The binder covers a patch of helices and loops on an LPS biosynthesis-related glycosyltransferase from Streptosporangiaceae, where nonpolar side chains lie among charged ones.

Target sequence: MTGLFVGGVEHIAVLQPGALADLLLALPGIEALKHAYPAATITVLGRDWHVPFLRGRPGPVDDVIALPPISGVSSAACGFSAPADLVGELRGRRFDIAVRMSGGGGGCDSFVRGLGAALTAGPCAPGFVRLDRWIPYVDHQHETLRSLEVAGLLGAAVVEIEPRIAVVKNDWAELNRRAGRLPKGLVAVNPGAADHRRRWPLERFAEVADRLGRPVVVTGTGPERETVERMTSAMKRPAMVVVDELSLGGMAALYAACDLLISGEGDPRHLAAATGTPTVGIYWCADMLRRGPLTRGHHRPLISWTARSPEPDGEAGPGSWVDDVTVDDVLEQAEDLLR

Starting design, a 94-residue minibinder: MKIEFDVEIYPEYKLAALDMTIKEEDGKPLSKEKAKKVNEILAEIIEETIKEYNAKPKGPIVFGYDLVILDLIIDLDEFIEFLKSLIEKIEEKL

Here is the predicted structure of the unmutated complex.
Amino acid sequence: MTGLFVGGVEHIAVLQPGALADLLLALPGIEALKHAYPAATITVLGRDWHVPFLRGRPGPVDDVIALPPISGVSSAACGFSAPADLVGELRGRRFDIAVRMSGGGGGCDSFVRGLGAALTAGPCAPGFVRLDRWIPYVDHQHETLRSLEVAGLLGAAVVEIEPRIAVVKNDWAELNRRAGRLPKGLVAVNPGAADHRRRWPLERFAEVADRLGRPVVVTGTGPERETVERMTSAMKRPAMVVVDELSLGGMAALYAACDLLISGEGDPRHLAAATGTPTVGIYWCADMLRRGPLTRGHHRPLISWTARSPEPDGEAGPGSWVDDVTVDDVLEQAEDLLR
Amino acid sequence: MKIEFDVEIYPEYKLAALDMTIKEEDGKPLSKEKAKKVNEILAEIIEETIKEYNAKPKGPIVFGYDLVILDLIIDLDEFIEFLKSLIEKIEEKL
């Protein structure tokens, strides 16, 4: 029996080309690897944004390489090949292990094999070429649990199931420069969604914010500015607004300074949860299964079990998959956490 | 110069995994400049042959200095002809 642990491991590559939530959901798997191979350097192969977010932040990731756009790996649009200069540079790193914990059933695994690691590991769906150690890809599996199973292929035991990031001094300094002293008892609300089908009605976010009896900050990305403005225009009470004014680290500090985040499924919820801030999350059931909180003490999911696309009629425009969640549902969970 | 082919076939998925290792006759790696030139020629040959046999890459084609990795959606019979055509073009241009 070869055993699951690999001897002599000094360099581990983790392919992580996705969004913030994908990285955060994989952190327990990466932490398990770091605990199993404490002498190894763990390098994330990611995107441009990973660099400023991860460098200098305590945690299991020791180094970051930003990949250029590569079709099927880090971009939909750059042609069919990984460039030889890039691949040559990555092979020069002499990775002992290369893993993929996310990104589906194997569409990018020729790239993983091309890294030249002594051992490759990751999930595999039918119709893809397997890595050296693999688990079946299962569509309905929670992403964090999948990352832990991949780490288990290398003998790594589970250390933690909840993603955690440190909020560092530079994050706090950025927050203080941009926002000054924040009110005590601040609650964050993020009304954004990946698409309209997942967006809880803005009037309902506004009603929750008005009824909490707390100071409120409404957050969003630059593209979400109109959405944030529509929510705040529907509110009766004033709110702070933070749109495209903080780095990811600054946003982590903002959420860490809040008593609670209320949002749908998305990067804000994962980020706030990773700082230890309680969350109330509004989920379509399929999103809950794959990406919802694994524990519910501090992270309360409110789940819509809608199985069909919403009908497009009505004053609010197309319906959403999360319309079953009521204001009173959200307030009940929020008030419990705030108590 | 020698090119070693490693092929794995998955007929039930119409999938062929082709790994090409490229070295000097004595087994030493090509220089970076020679490898880059060889890869440019191989990329053209591979693109041309994919079009001829109506094959589809299953993921990115990976070029290293000493390596090409190509996963293809292709029927077994077509893959055999794909390989013959690929080898013929390699012999002609390299």

The target's helices contribute A84, D85, V87, R91, S110 and R113, while its loops supply V73, F80 and the stretch from P126 to R130. All structures and outcomes here come from computational prediction and scoring of the interface, and none has been confirmed by experiment. Substitutions are always in the binder, and each mutant is compared with the parent, the best design so far.

## Mutant 1

Problem. Binder Y13 rests on target P126 and G127, P60 on target V73 with a backbone hydrogen bond to S110, and V62 on target V87 and S110. What do Y13N, P60G and V62I do together?

Solution. They are expected to hurt greatly and are dropped. The model cannot place the binder with confidence. Losing an aromatic ring or a loop-stiffening proline may be responsible, but the effects cannot be separated.

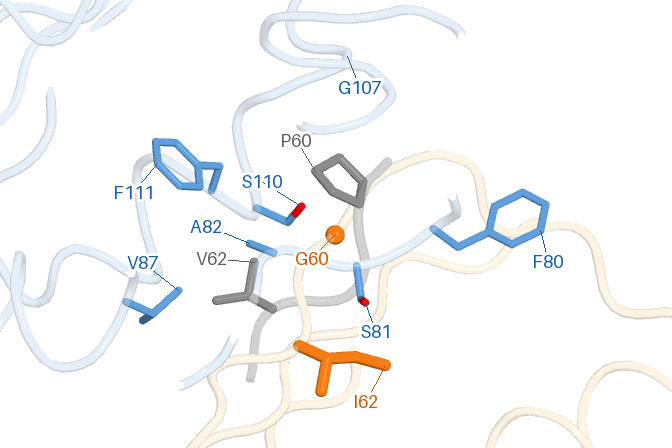
P60G and V62I overlaid on the parent's pose, with old side chains gray, new ones orange and target residues, including V87, S110 and F111, blue. Here and below, any dashes link polar atoms that lie close in one sampled model; the text follows the consensus of the predictions, so the two can differ.

## Mutant 2

Problem. Binder V62 lies against target V87 and S110, while L67 only grazes target R91 and G114. How does V62I with L67F fare?

Solution. This mutant is a better predicted binder and becomes the parent. I62 keeps both contacts and adds target F111, and F67 meets target V87 and R91. Binder Y10 gains target V129 and R130, though D66 loses its salt bridge to target R91. Fuller nonpolar packing probably outweighs the losses, but neither substitution can be credited alone.

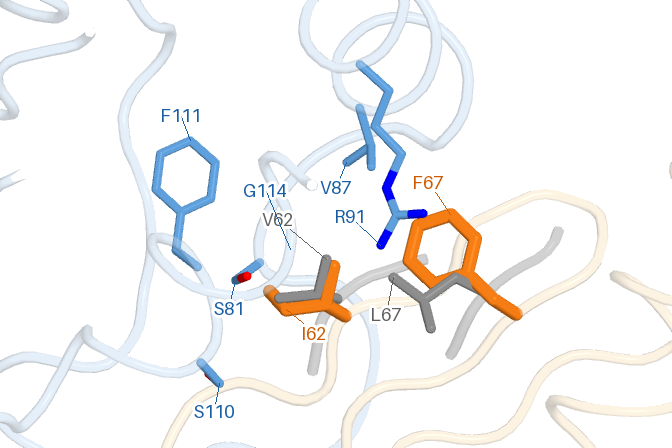
V62I and L67F beside target V87, R91, S110 and F111.

## Mutant 3

Problem. Binder L15 contacts target F128 and V129, N39 brushes target A84, and F63 sits on target F80. What follows from L15V, N39H and F63V?

Solution. The mutant is superior by the score, and all three carry forward. H39 settles against target A84, while V15 and V63 make only glancing contact. Binder I46 now reaches target F80, and I61 forms a backbone hydrogen bond with target S81. The smaller side chains may let the binder seat differently.

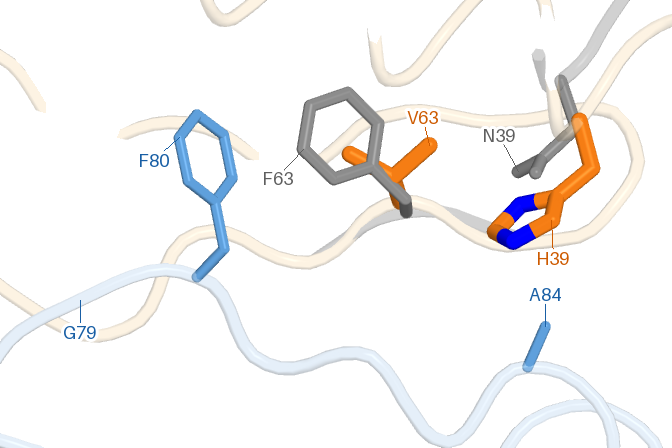
F63V and N39H near target G79, F80 and A84.

## Mutant 4

Problem. I46, in the binder's first helix, leans on target F80. What is the effect of I46Q?

Solution. It is predicted to diminish binding sharply, so the parent stays. No reliable pose emerges. Polar glutamine may disturb nonpolar packing around this helix, possibly within the binder itself.

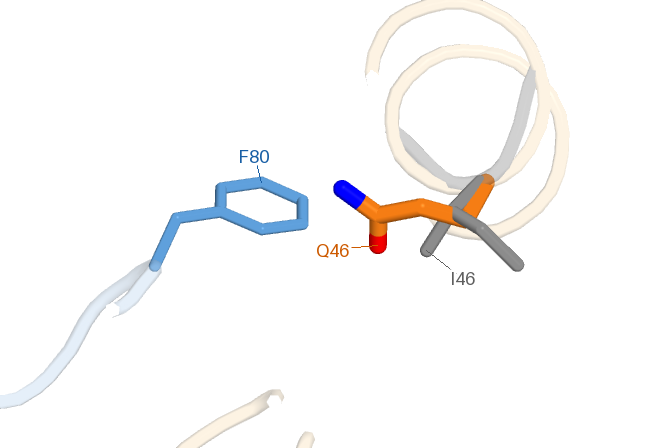
I46Q overlaid on the parent's pose beside target F80.

## Mutant 5

Problem. A17, on the binder's second strand, touches target V129. How does A17V compare?

Solution. It is far inferior by the score and is discarded. V17 still touches target V129, but binder D71 no longer does, and Y10 loses a hydrogen bond to the backbone of target R130. The branched side chain probably crowds a close fit.

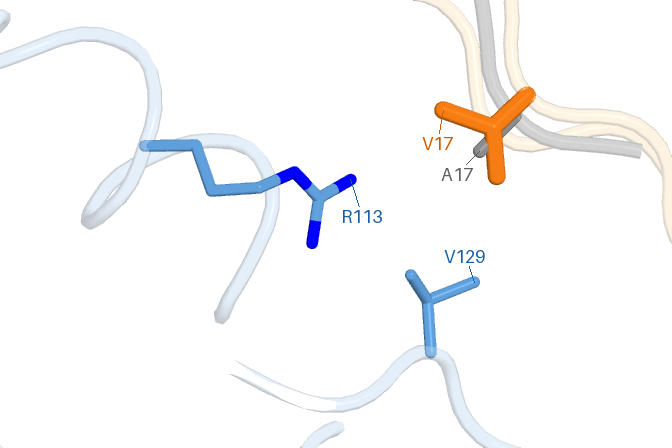
A17V with target R113 and V129.

## Mutant 6

Problem. Binder I46 contacts target F80. Y65 lies on target A84 and D85, hydrogen bonding to the latter, and D71 forms a salt bridge with target R113 and touches V129. What happens with I46T, Y65Q and D71S?

Solution. The mutant is much less likely to bind, by the model, and the parent stands. Its placement is uncertain. Removing a nonpolar side chain, a ring and a charge at once plausibly costs too much, though any one might dominate.

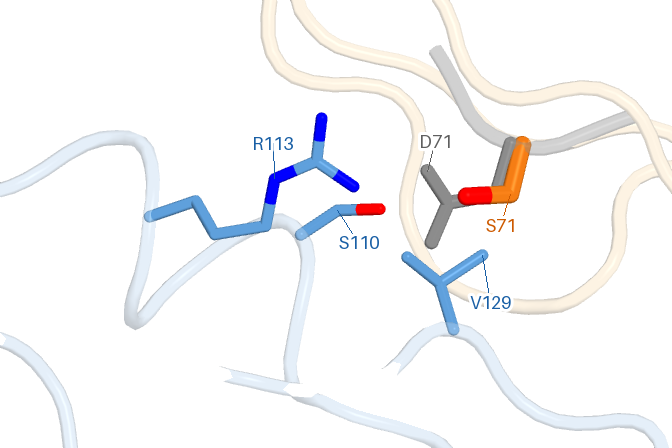
D71S near target S110, R113 and V129.

## Mutant 7

Problem. Binder Y13 covers target P126 and G127, and loop residue G59 skims target G107 and S110. What do Y13F and G59F bring?

Solution. They are expected to hurt badly, and neither is kept. The model finds no trustworthy arrangement. Y13F removes only a hydroxyl, so the bulk added at glycine is the likelier cause, although the pair does not establish this.

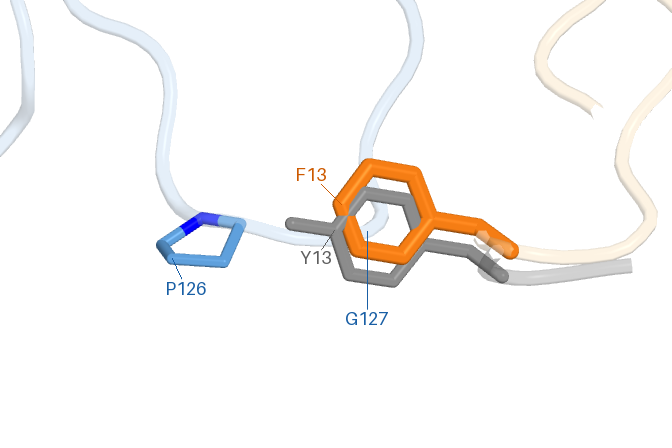
Y13F beside target P126 and G127.

## Mutant 8

Problem. Binder I62 nestles among target V87, S110 and F111. How does I62Y fare?

Solution. It gives a far poorer predicted binder, so isoleucine stays. The complex is not confidently modelled. Tyrosine is probably too large, or its hydroxyl too polar, for a space that accepts valine and isoleucine.

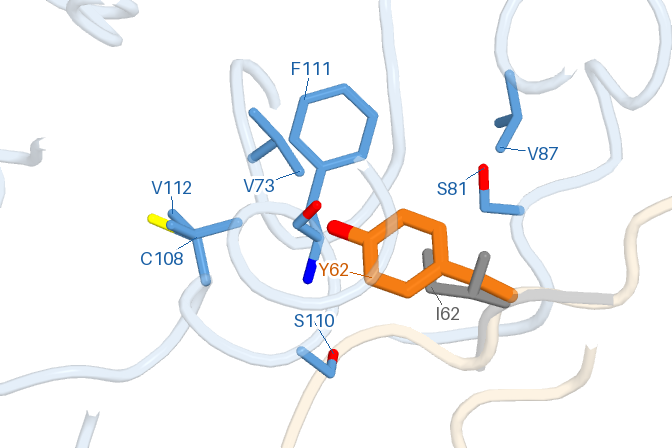
I62Y overlaid on the parent's pose among target V87, C108, S110 and F111.

## Mutant 9

Problem. F67, on the binder's third strand, presses on target V87 and R91. What does F67I do?

Solution. It is predicted to boost binding and joins the parent. I67 retains only target R91, while binder D66 regains its salt bridge to that arginine. Binder I46, E47 and I61 lose contact with target F80, which therefore seems dispensable. The smaller side chain may give the charged pair room to meet.

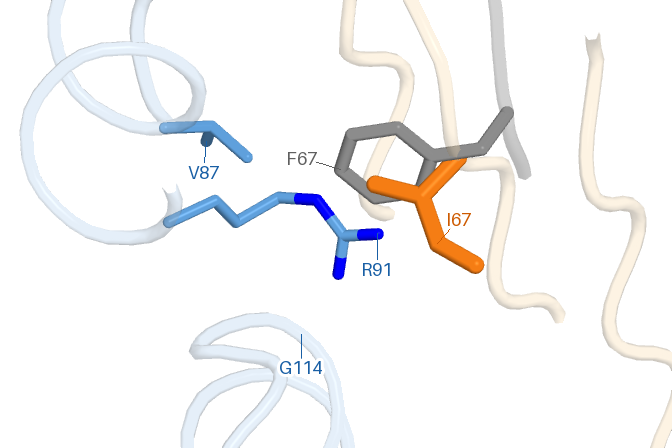
F67I with target V87, R91 and G114.

## Mutant 10

Problem. Binder loop residue K58 lies along target F128. What comes of K58R?

Solution. This mutant is more likely to bind, by the model, and becomes the parent. R58 keeps that contact and hydrogen bonds to the backbone of target G127, as lysine did in the starting design. Binder Y10 also regains packing against target R130. Arginine's longer reach and extra donors probably make the backbone bond easier to form.

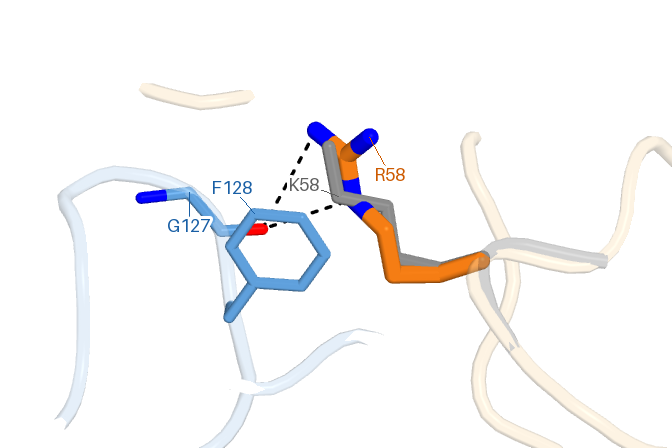
K58R beside target G127 and F128.

## Mutant 11

Problem. Binder V15 lightly touches target G127 and V129, and I67 rests on target R91. How do V15Q and I67Q compare?

Solution. The pair is much inferior by the score and is set aside. No dependable pose results. Both substitutions replace branched, nonpolar strand residues with polar ones, which could weaken either the binder's sheet or its packing against the target.

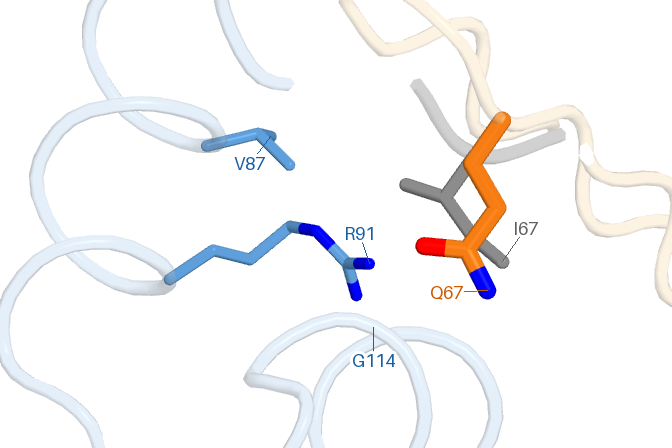
I67Q overlaid on the parent's pose near target V87, R91 and G114.

## Mutant 12

Problem. Binder P60 fits against target G72, V73 and C108, and its backbone hydrogen bonds to target S110. What is the effect of P60L?

Solution. It is predicted to diminish binding greatly, so proline remains. The binder's position becomes uncertain. Proline's compact ring likely both fits this spot and shapes the loop for the hydrogen bond.

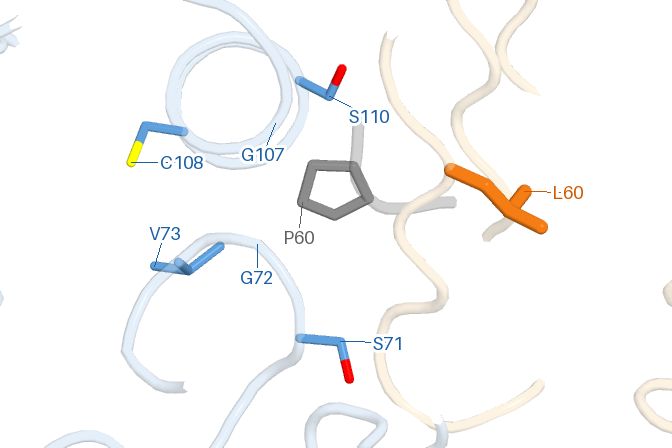
P60L among target G72, V73, C108 and S110.

## Mutant 13

Problem. Binder V15 grazes target G127 and V129, P60 meets target G72, V73, C108 and S110, and I67 contacts target R91. What follows from V15K, P60V and I67E?

Solution. The mutant is a much poorer predicted binder and is not kept. It has no convincing pose, even though glutamate could in principle pair with target R91. Given P60L, losing proline may be enough, but the new charges could also contribute.

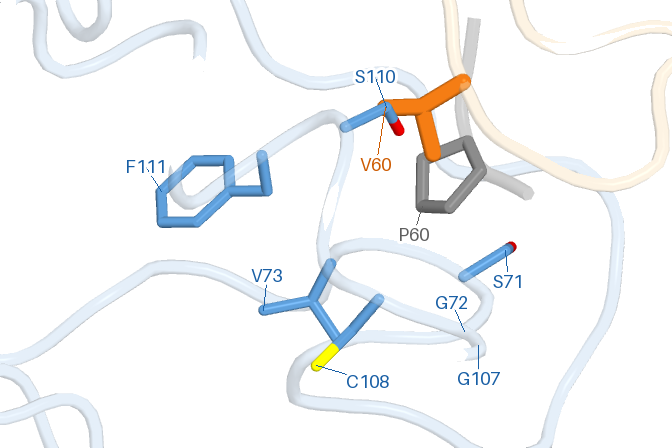
P60V overlaid on the parent's pose near target G72, V73, C108 and S110.

## Mutant 14

Problem. Binder D19 and D71 form salt bridges with target R113, and D66 with target R91. D71 also touches target V129. What do D19V, D66L and D71P do?

Solution. They are expected to hurt severely, leaving the parent unchanged. The model cannot settle on a complex. Both target arginines lose their acidic partners, and proline may also distort the binder's third strand, so the cause could be shared.

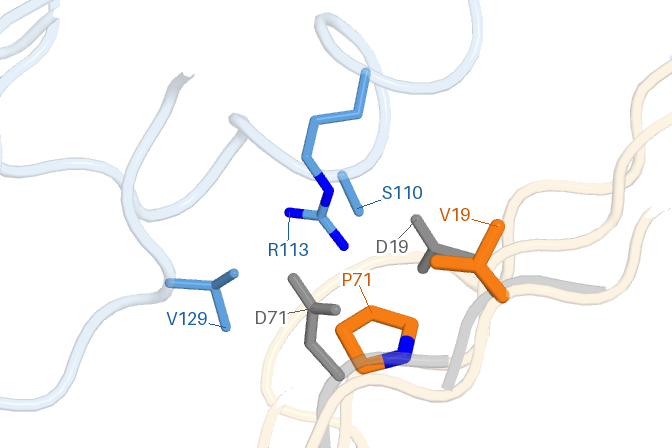
D71P and D19V overlaid on the parent's pose with target S110, R113 and V129.

## The resulting design

Mutant 10 is the best overall and a far better predicted binder than the start. It carries L15V, N39H, K58R, V62I, F63V and L67I.

Final sequence: MKIEFDVEIYPEYKVAALDMTIKEEDGKPLSKEKAKKVHEILAEIIEETIKEYNAKPRGPIIVGYDIVILDLIIDLDEFIEFLKSLIEKIEEKL

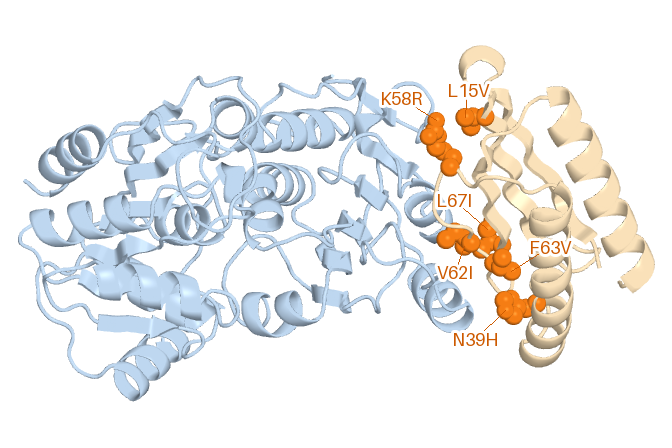
The final complex, with the target pale blue, the binder pale orange and side chains that differ from the start as orange spheres.

The predictions favor closely fitted nonpolar side chains on the binder: proline at 60 against target G72, V73 and C108, isoleucine at 62 against target V87, S110 and F111, alanine at 17 against target V129, and isoleucine over phenylalanine at 67 beside target R91. They also prefer arginine at 58, reaching the backbone of target G127.

The favored design pairs binder D19 and D71 with target R113, and binder D66 with target R91. Binder Y10 and Y13 cover the target loop from P126 to R130, while H39 and Y65 cover target A84, though none of these acids or rings is tested alone. The predictions argue against extra bulk at 17, tyrosine at 62, glutamine at 46 and replacing P60. Less certainly, because the evidence comes from combined substitutions, they also disfavor polar residues at 15 and 67, a large residue at 59 and removing the aspartates.